# Nanobody variants against a ferrichrome-binding protein

The target was a ferrichrome-binding protein from Gammaproteobacteria.

Target sequence: MTPAYVTPRLSVFELTSDTGQREVSELLSRLPKLLTPAVTENLPPHFHDITSDTDAQAWYDRMMSESRLFIVKENDKDSIIGLLFASTEHPHNVHIGYLLGEHYWGQGLASELLQGFIQHVTKTENWTTLVGGVDKHNKASSRLLTKLGFVVRPAEDEPVVFYEYSLYSEK

Starting nanobody, numbered sequentially along the chain: QLQLVESGGGLVQAGGSLRLSCTASGSYSSMGWFRQGPGKEREFVAVIYTRGGSTYYVDSVKGRFTISRDNAKNTLYLQMNSLKSEDTAVYYCAATRNFFSKLSYWGKGTRVTVSS

Here is the predicted structure of the unmutated complex.
């Protein structure tokens, strides 16, 4: 399986209809340990309580029907440590989400993952804007997106603050 | 500002039916229902996603509850059949404007009481 992109510590692979059953099964078996309550706190309900093979398969089918899905592996290891997903319903407003397993927090990996993603999609996609939604009280995510060059969208006391990254400027 | 207004709650006999409605005043990407029973934490009930229209239900309501929406009216529905006393709760409409984020906009709730 060829990575979509690589960073110093990460290899990121897109799952598509051409993805082999071995790779899908690896993800499905990993989900219960990856999607812990702490990891899923700010994610939609269908990310919660993934404990059986049936739960994992239903999650996968939904994610593939509604988004593009990327798995994140640590270089030199064969373990899935995170996910990245993108909704392409509106190519001028591509909403993204990501997660890393709890053990990988606080190591600059989220920044590395997203920087690599920006560089990759600037070259390979015809997208114009990346959009991230952040709970207004989530200072860590807000600082991360700001550091990466996302610009906050003005809001009128909303529970979720949107950050945008213009891909036009990346050539 | 996204505003969510629920209606359709009331008193119903066990085995009966109710249909809840939730009208939204703004744009959203996903909408769903949560409920909070007496002395319990708020729990997820159902969600419908704008893209693809896929639905997801908590196991305790599968086969009895149906979530749907009318995009033209910007209205979310919950059809509740075969109601049980355990379904007694305040039902909350919830929504998000970010496809990959939790439902963060909340209505004030509508009370459903199921009597034996």
């Amino acid at each position: 399986m060829t990575p979509a992109y690589v960073t110093p510590r990460l290899s990121v692979f897109e799952l598509t209809s051409d993805t082999g059953q071995r790779e899908v099964s690896e993800l499905l078996s990993r989900l219960p340990k990856l999607l812990t309550p702490a990891v899923t706190e700010n994610l939609p309900p269908h990310f919660h309580d993934i404990t059986s093979d049936t739960d994992a398969q239903a999650w996968y089918d939904r994610m593939m029907s509604e988004s593009r899905l990327f798995i994140v592996k640590e270089n030199d290891k064969d373990s899935i440590i995170g996910l990245l997903f993108a909704s392409t319903e509106h190519p001028h407003n591509v909403h993204i989400g990501y997660l890393l397993g709890e053990h990988y927090w606080g190591q600059g990996l989220a920044s590395e993952l997203l920087q690599g993603f920006i560089q990759h999609v600037t070259k390979t996609e015809n997208w114009t804007t990346l959009v991230g939604g952040v709970d207004k009280h989530n200072k860590a995510s807000s600082r991360l997106l700001t550091k990466l060059g996302f610009v906050v969208r003005p809001a009128e006391d909303e529970p979720v603050v949107f950050y945008e990254y213009s891909l036009y400027s990346e050539k | 500002q996204l505003q969510l207004v629920e209606s359709g709650g009331g008193l119903v006999q066990a085995g009966g039916s109710l249909r809840l409605s939730c009208t939204a005043s703004g744009s959203y990407s996903s909408m769903g229902w949560f409920r909070q029973g007496p002395g319990k934490e708020r729990e997820f009930v159902a969600v419908i996603y704008t893209r693809g229209g896929s639905t997801y239900y908590v196991d305790s309501v599968k086969g009895r509850f149906t979530i749907s929406r009318d995009n033209a009216k910007n209205t979310l529905y919950l059809q509740m059949n075969s109601l049980k006393s355990e379904d007694t709760a305040v039902y909350y409409c919830a929504a998000t404007r970010n496809f990959f984020s939790k439902l963060s906009y909340w209505g004030k709730g509508t009370r459903v009481t199921v009597s034996s």

Every structure here was predicted, and every verdict on binding was computed from the modelled interface rather than measured.

## 1. F99Y and F100W

The first variant, carrying F99Y and F100W, scored far below the starting design. Binder F100 had been lying against a largely β-strand surface of the target, made up of S67, F85 to S87 and H95 to G97, while its neighbour F99 rested on target E66 and S87.

The model could not place the variant with confidence, so there were no new contacts to interpret. An added hydroxyl or the larger indole ring may have crowded this surface, but the two effects could not be separated. The starting design remained the current lead.

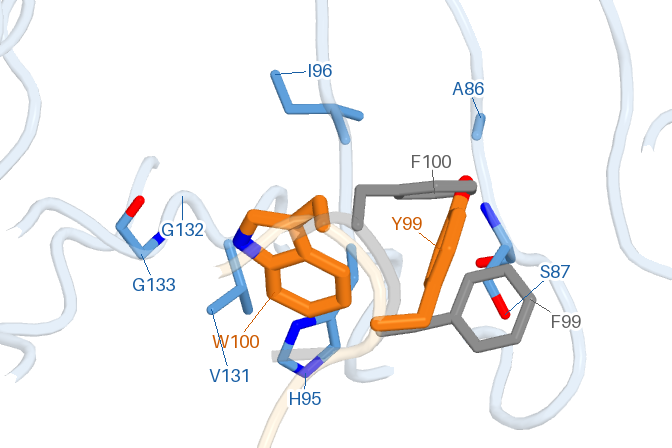
F99Y and F100W laid onto the starting pose, with old side chains in gray, new ones in orange and target residues, including S87, H95, I96 and G133, in blue. These views use one predicted model apiece and draw its polar contacts as dashes; a bond that most other predictions lack is treated as absent in the text.

## 2. R97Y and N98Y

Together, R97Y and N98Y were predicted to diminish binding sharply. In the current lead, binder R97 formed a salt bridge with target E158, binder N98 hydrogen-bonded to the backbone of target G133, and both leaned on target F162.

Tyrosine could not supply the charge for that salt bridge, and two adjacent new rings may have been hard to accommodate. With no reliable pose, neither mutation could be blamed individually, and the pair was dropped.

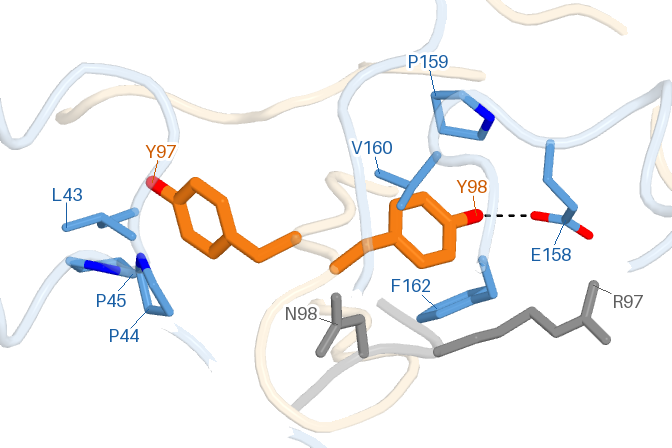
R97Y and N98Y, shown with target L43 to P45, E158 to V160 and F162.

## 3. Y49V, F100L and Y105T

A variant combining Y49V, F100L and Y105T was, by the model, much less likely to bind than the current lead. It removed aromatic rings from separate parts of the interface. Binder Y49 had touched target P44, H46, R62 and E66, with a hydrogen bond to H46. Binder F100 had covered the strand surface, and binder Y105 had lain against target P159 while hydrogen-bonding to E158.

No dependable complex emerged. The smaller side chains probably gave up too much contact at once, and none was kept.

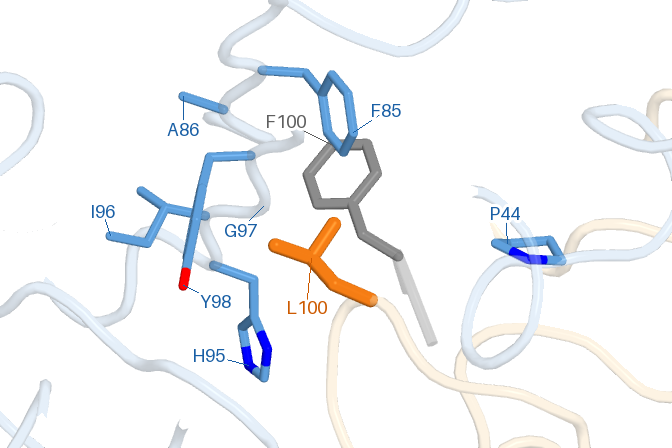
F100L superimposed on the starting pose, near target F85, A86, H95, I96 and G97.

## 4. Y56Q and K102L

Y56Q with K102L was expected to hurt badly, leaving the current lead in place. The ring of binder Y56 had sat against P45 and H46 in a target helix. Binder K102 had held target N42 through packing and hydrogen bonds, including a link between the two backbones.

The variant's position on the target was uncertain. Leucine could in principle have preserved the backbone link, so the likelier costs were the loss of lysine's charged tip, the loss of the flat ring at 56, or both.

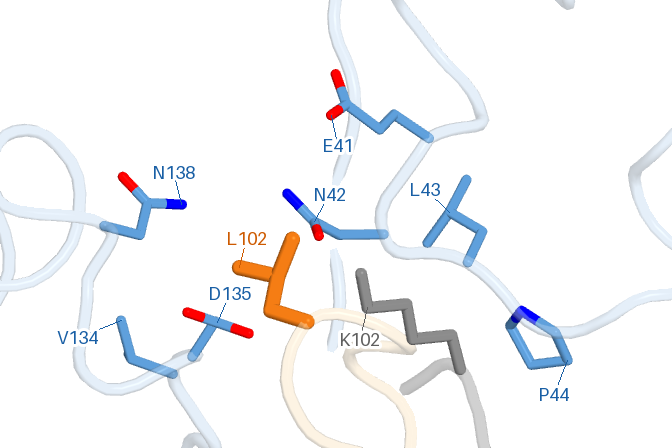
K102L laid onto the starting pose, with target E41 to P44, V134, D135 and N138.

## 5. R51N and Y105V

The pairing of R51N and Y105V scored below the current lead and was set aside. Binder R51 had reached target E66, lying against it and hydrogen-bonding to its backbone, while binder Y105 had engaged target E158 and P159.

Asparagine offered less reach than arginine, and valine had no hydroxyl for E158. Either could have loosened the interface, although the model gave no trustworthy pose in which to check.

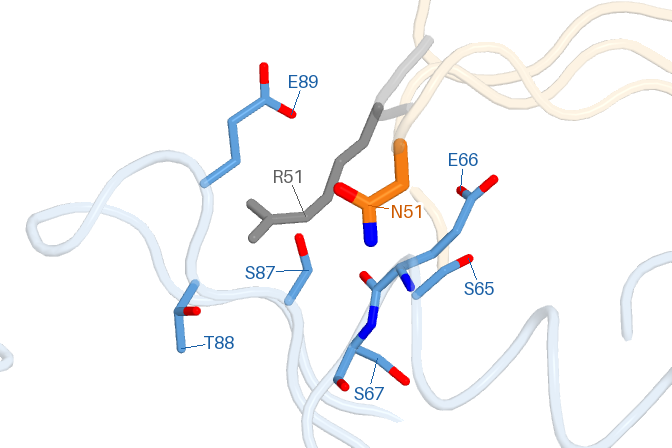
R51N overlaid on the starting pose, beside target S65 to S67 and S87 to E89.

## 6. Y56R and S101G

Introducing Y56R and S101G was predicted to diminish binding greatly, and the variant was not carried forward. Binder S101 had only grazed target N42, L43, P44 and G133, whereas binder Y56 had made real contact with target P45 and H46.

The model did not settle on a complex. Arginine might have been uncomfortable near target R62, and glycine might have made the binder loop more mobile, but these were conjectures about this particular combination.

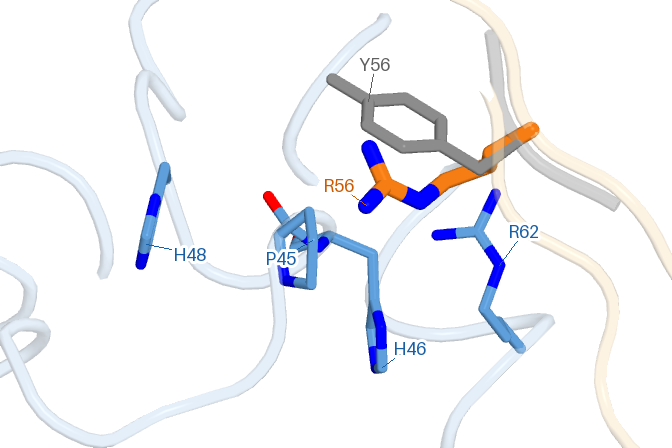
Y56R placed on the starting pose, with target P45, H46, H48 and R62.

## 7. F100H and S101V

With F100H and S101V, the nanobody scored far below the current lead, which was still the starting design. Histidine kept a ring at binder position 100 but offered a smaller, more polar one to the patch around target F85 and I96. Valine put a branched, nonpolar group where serine had made only glancing contact.

There was no credible pose to inspect. Every variant that replaced F100 had now fared very poorly, suggesting a preference for phenylalanine, though each had carried other mutations too.

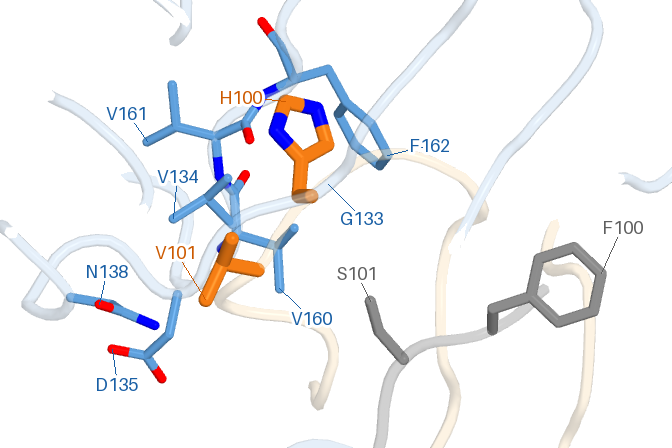
F100H and S101V laid onto the starting pose, with target G133 to D135, N138 and V160 to F162.

## 8. N98Y, F99P and S101G

The triple mutation N98Y, F99P and S101G was predicted to boost binding, and it became the current lead. Binder N98 had hydrogen-bonded to the backbone of target G133. Y98 kept the packing against target G133 and F162, extended it to H95 and I96, and hydrogen-bonded to the I96 backbone instead. Binder P99 touched target H95, giving up the phenylalanine's contacts with E66 and S87, while binder G101 merely brushed the target loop from N42 to P44.

Tyrosine seemed well suited to these strands, with a ring to cover them and a hydroxyl for exposed backbone. Proline may have helped shape the binder loop. Both N98Y and S101G had appeared in much poorer variants, so context evidently mattered, and the gain belonged to the combination.

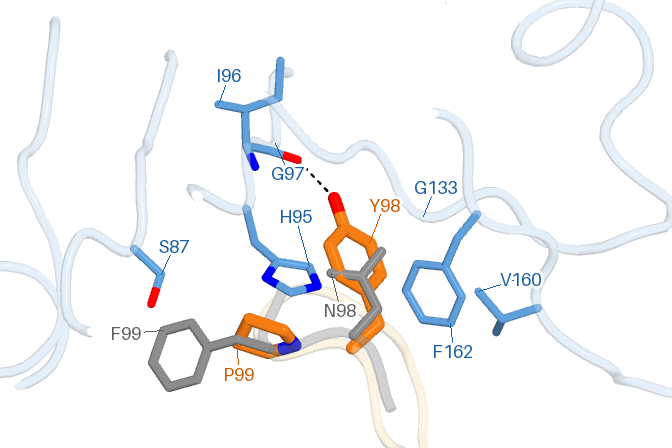
N98Y and F99P among target S87, H95 to G97, G133, V160 and F162.

## 9. Y49W and K102S

By the model, Y49W and K102S made the nanobody far less likely to bind, so neither was retained. In the current lead, binder Y49 hydrogen-bonded to target H46 and lay against H46 and R62. Binder K102 still held target N42 and now also formed a salt bridge with target D135.

The variant could not be positioned reliably. Serine was too short and lacked the charge to reproduce that bridge, and tryptophan exchanged the tyrosine hydroxyl for extra bulk. Either could have contributed.

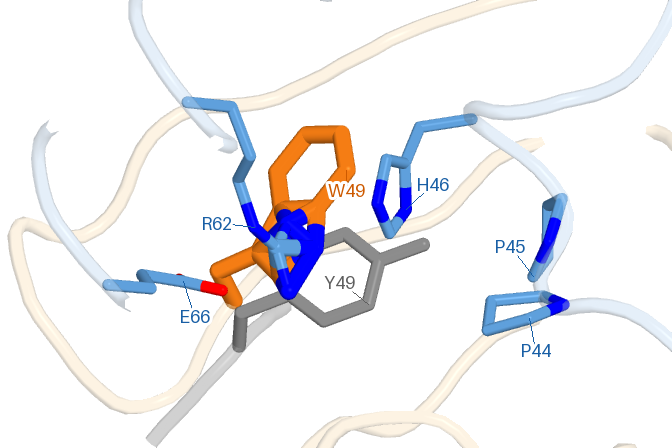
Y49W with target P44, P45, H46, R62 and E66.

## 10. G101S and K102R

G101S and K102R were jointly expected to hurt, and the current lead stood. Binder R102 preserved the backbone link to target N42 and the salt bridge with D135, but lost the additional hydrogen bond that lysine had made to N42. Binder S101 only skimmed the target, much as glycine had, and binder S54 gained a hydrogen bond to target R62.

These modest changes did not clearly explain the drop. Keeping the positive charge at 102 was not enough to make the pair harmless.

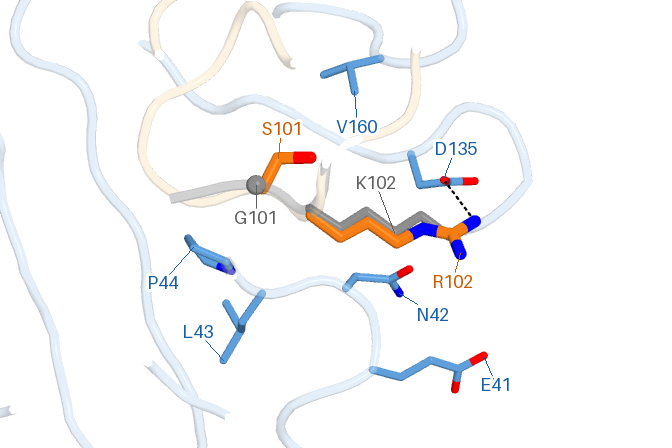
G101S and K102R beside target E41 to P44, D135 and V160.

## 11. Y49L and Y56K

The variant with Y49L and Y56K scored above the current lead and replaced it. Binder L49 gave up the tyrosine's hydrogen bonds to target H46 but nestled against H46, R62 and E66. Where binder Y56 had touched only target P45, K56 hydrogen-bonded to the backbones of P45 and H48 and ran alongside H46 and R62. Elsewhere, binder R51 gained a backbone hydrogen bond to target E66, binder F100 picked up target G97, and binder K102 lost a hydrogen bond to target N42.

Lysine's flexible chain and terminal amine suited exposed backbone carbonyls, which may have offset the like charge of target R62 nearby. The result also showed that neither tyrosine was indispensable in this setting.

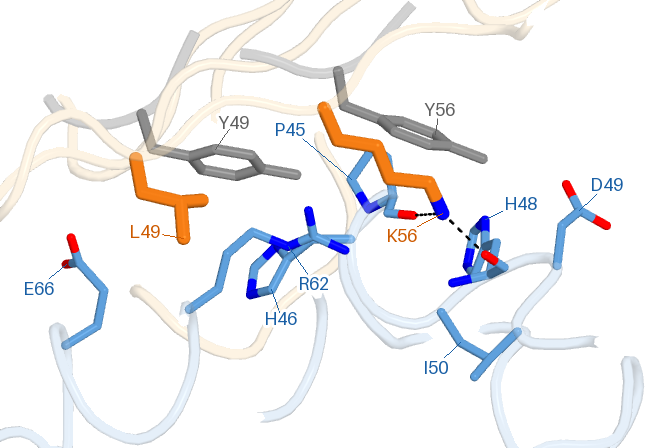
Y49L and Y56K with target residues including P45, H46, H48, R62 and E66.

## 12. S30L and L49Y

Adding S30L together with the reversion L49Y was expected to help, and both mutations went into the current lead. Binder S30 had made no consistent contact, whereas L30 settled on target P44 and H46. Binder Y49 lay against target H46 and E66, without the leucine's contact with R62. Binder V47 also reached target H46, and binder S54 gained hydrogen bonds to target E66 as binder R51 lost its backbone bond there.

A nonpolar side chain covering the proline and histidine rings was a plausible source of the gain, although leucine was not tested apart from the restored tyrosine.

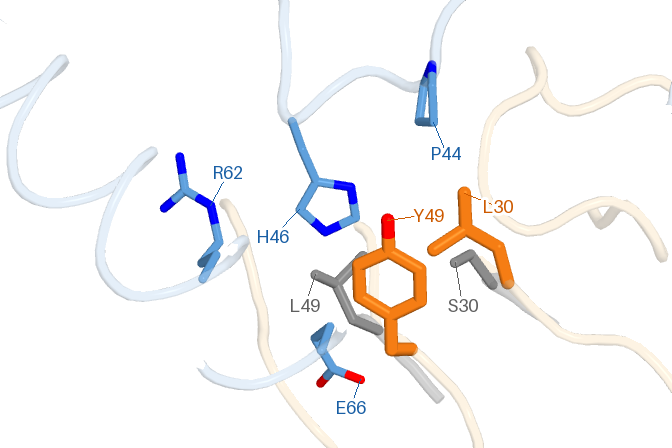
S30L and L49Y near target P44, H46, R62 and E66.

## 13. L30N and V47S

L30N plus V47S was predicted to diminish binding, so the current lead kept its leucine and valine. Binder N30 hydrogen-bonded to target R62 but no longer covered P44 and H46. Binder S47 retained the valine's contact with target P45 and lost that with H46. Binder Y49 also lost its packing against H46, and binder S54 lost a hydrogen bond to target S65 and its backbone bond to E66.

The common thread was less packing around target H46, which suggested that a new polar contact could not make up for nonpolar cover there.

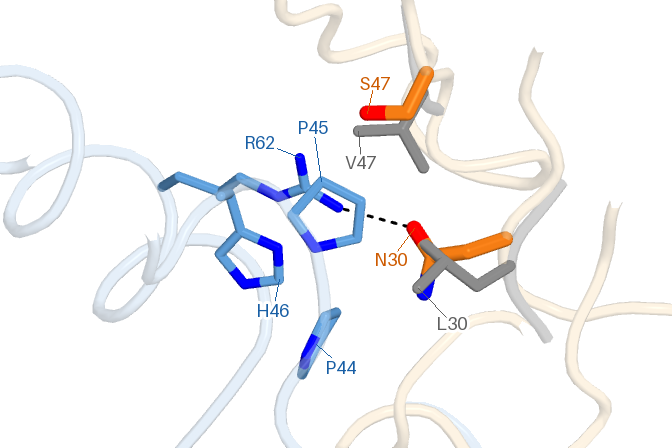
L30N and V47S with target P44, P45, H46 and R62.

## 14. K56Y and G101T

The model rated the variant bearing K56Y and G101T as more likely to bind, making it the current lead. Binder Y56 surrendered lysine's hydrogen bonds to the target backbone but still lay against P45, H46 and R62, now without a positive charge beside that arginine. Binder T101 hydrogen-bonded to the backbone of target N42 and touched V160, where glycine had hardly engaged.

Binder S29 also gained a hydrogen bond to target E89, binder Y49 regained one to target H46, and binder Y98 packed against target I96. In exchange, binder V47 left target H46, binder S54 lost its bond to target S65, and binder R97 lost its salt bridge with target E158. Relief of charge repulsion and threonine's combination of hydroxyl and methyl groups could both have helped.

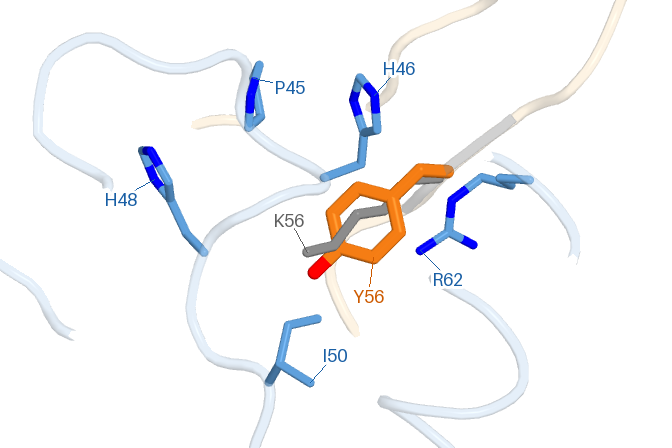
K56Y beside target P45, H46, H48, I50 and R62.

## 15. S54G, Y56F and L103Y

The combination of S54G, Y56F and L103Y scored far below the current lead and was discarded. Binder S54 had hydrogen-bonded to target E66 and touched R62, binder Y56 had covered target P45, H46 and R62, and binder L103 had rested on P45.

The model found no convincing arrangement for this variant. Removing the hydroxyls at 54 and 56, or crowding target P45 with a larger residue at 103, could each have been costly.

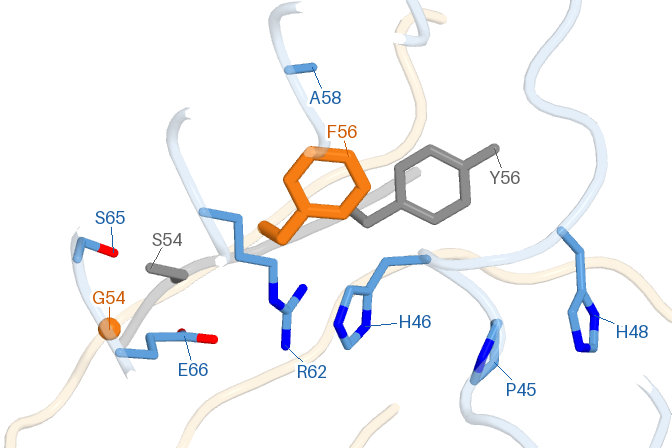
S54G and Y56F laid onto the current lead's pose, with target residues including P45, H46, R62, S65 and E66.

## What the predictions favored

The best design overall was variant 14, which scored far above the start and had a confidently predicted interface. It differed from the start by S30L, N98Y, F99P and S101T, since positions 49 and 56 had both returned to tyrosine.

Final nanobody: QLQLVESGGGLVQAGGSLRLSCTASGSYSLMGWFRQGPGKEREFVAVIYTRGGSTYYVDSVKGRFTISRDNAKNTLYLQMNSLKSEDTAVYYCAATRYPFTKLSYWGKGTRVTVSS

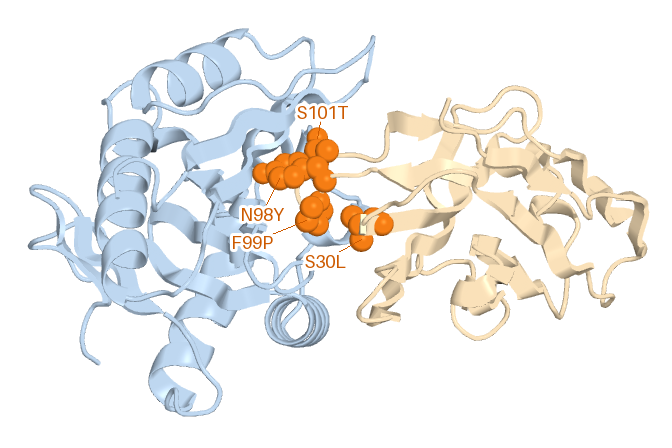
The whole final complex, with the target in pale blue, the binder in pale orange and side chains that differ from the start as orange spheres.

On the target's strands, the predictions favored aromatic rings on either side of binder P99: phenylalanine at 100 against target F85, S87 and H95 to G97, and tyrosine at 98 spanning target H95, G133 and F162 while bonding to the I96 backbone. Around target P44 to H46, they favored nonpolar and aromatic cover, supplied by binder L30, F44, Y49, Y56 and L103. Positions 49 and 56 allowed some latitude, since leucine and lysine had served there together.

Around these patches, the preferred side chains were hydrogen-bonding ones: binder T101 and K102 at target N42, binder S54 at target E66, binder S29 and R51 at target E89, and binder Y105 at target E158. The salt bridge from binder R97 appeared dispensable.

Because mutations always came in groups, the warnings applied to combinations more firmly than to single residues. The predictions went against variants that replaced binder F100, K102 or Y105, made positions 30 and 47 polar together, put tryptophan at 49, or removed the hydroxyls at 54 and 56 while enlarging 103.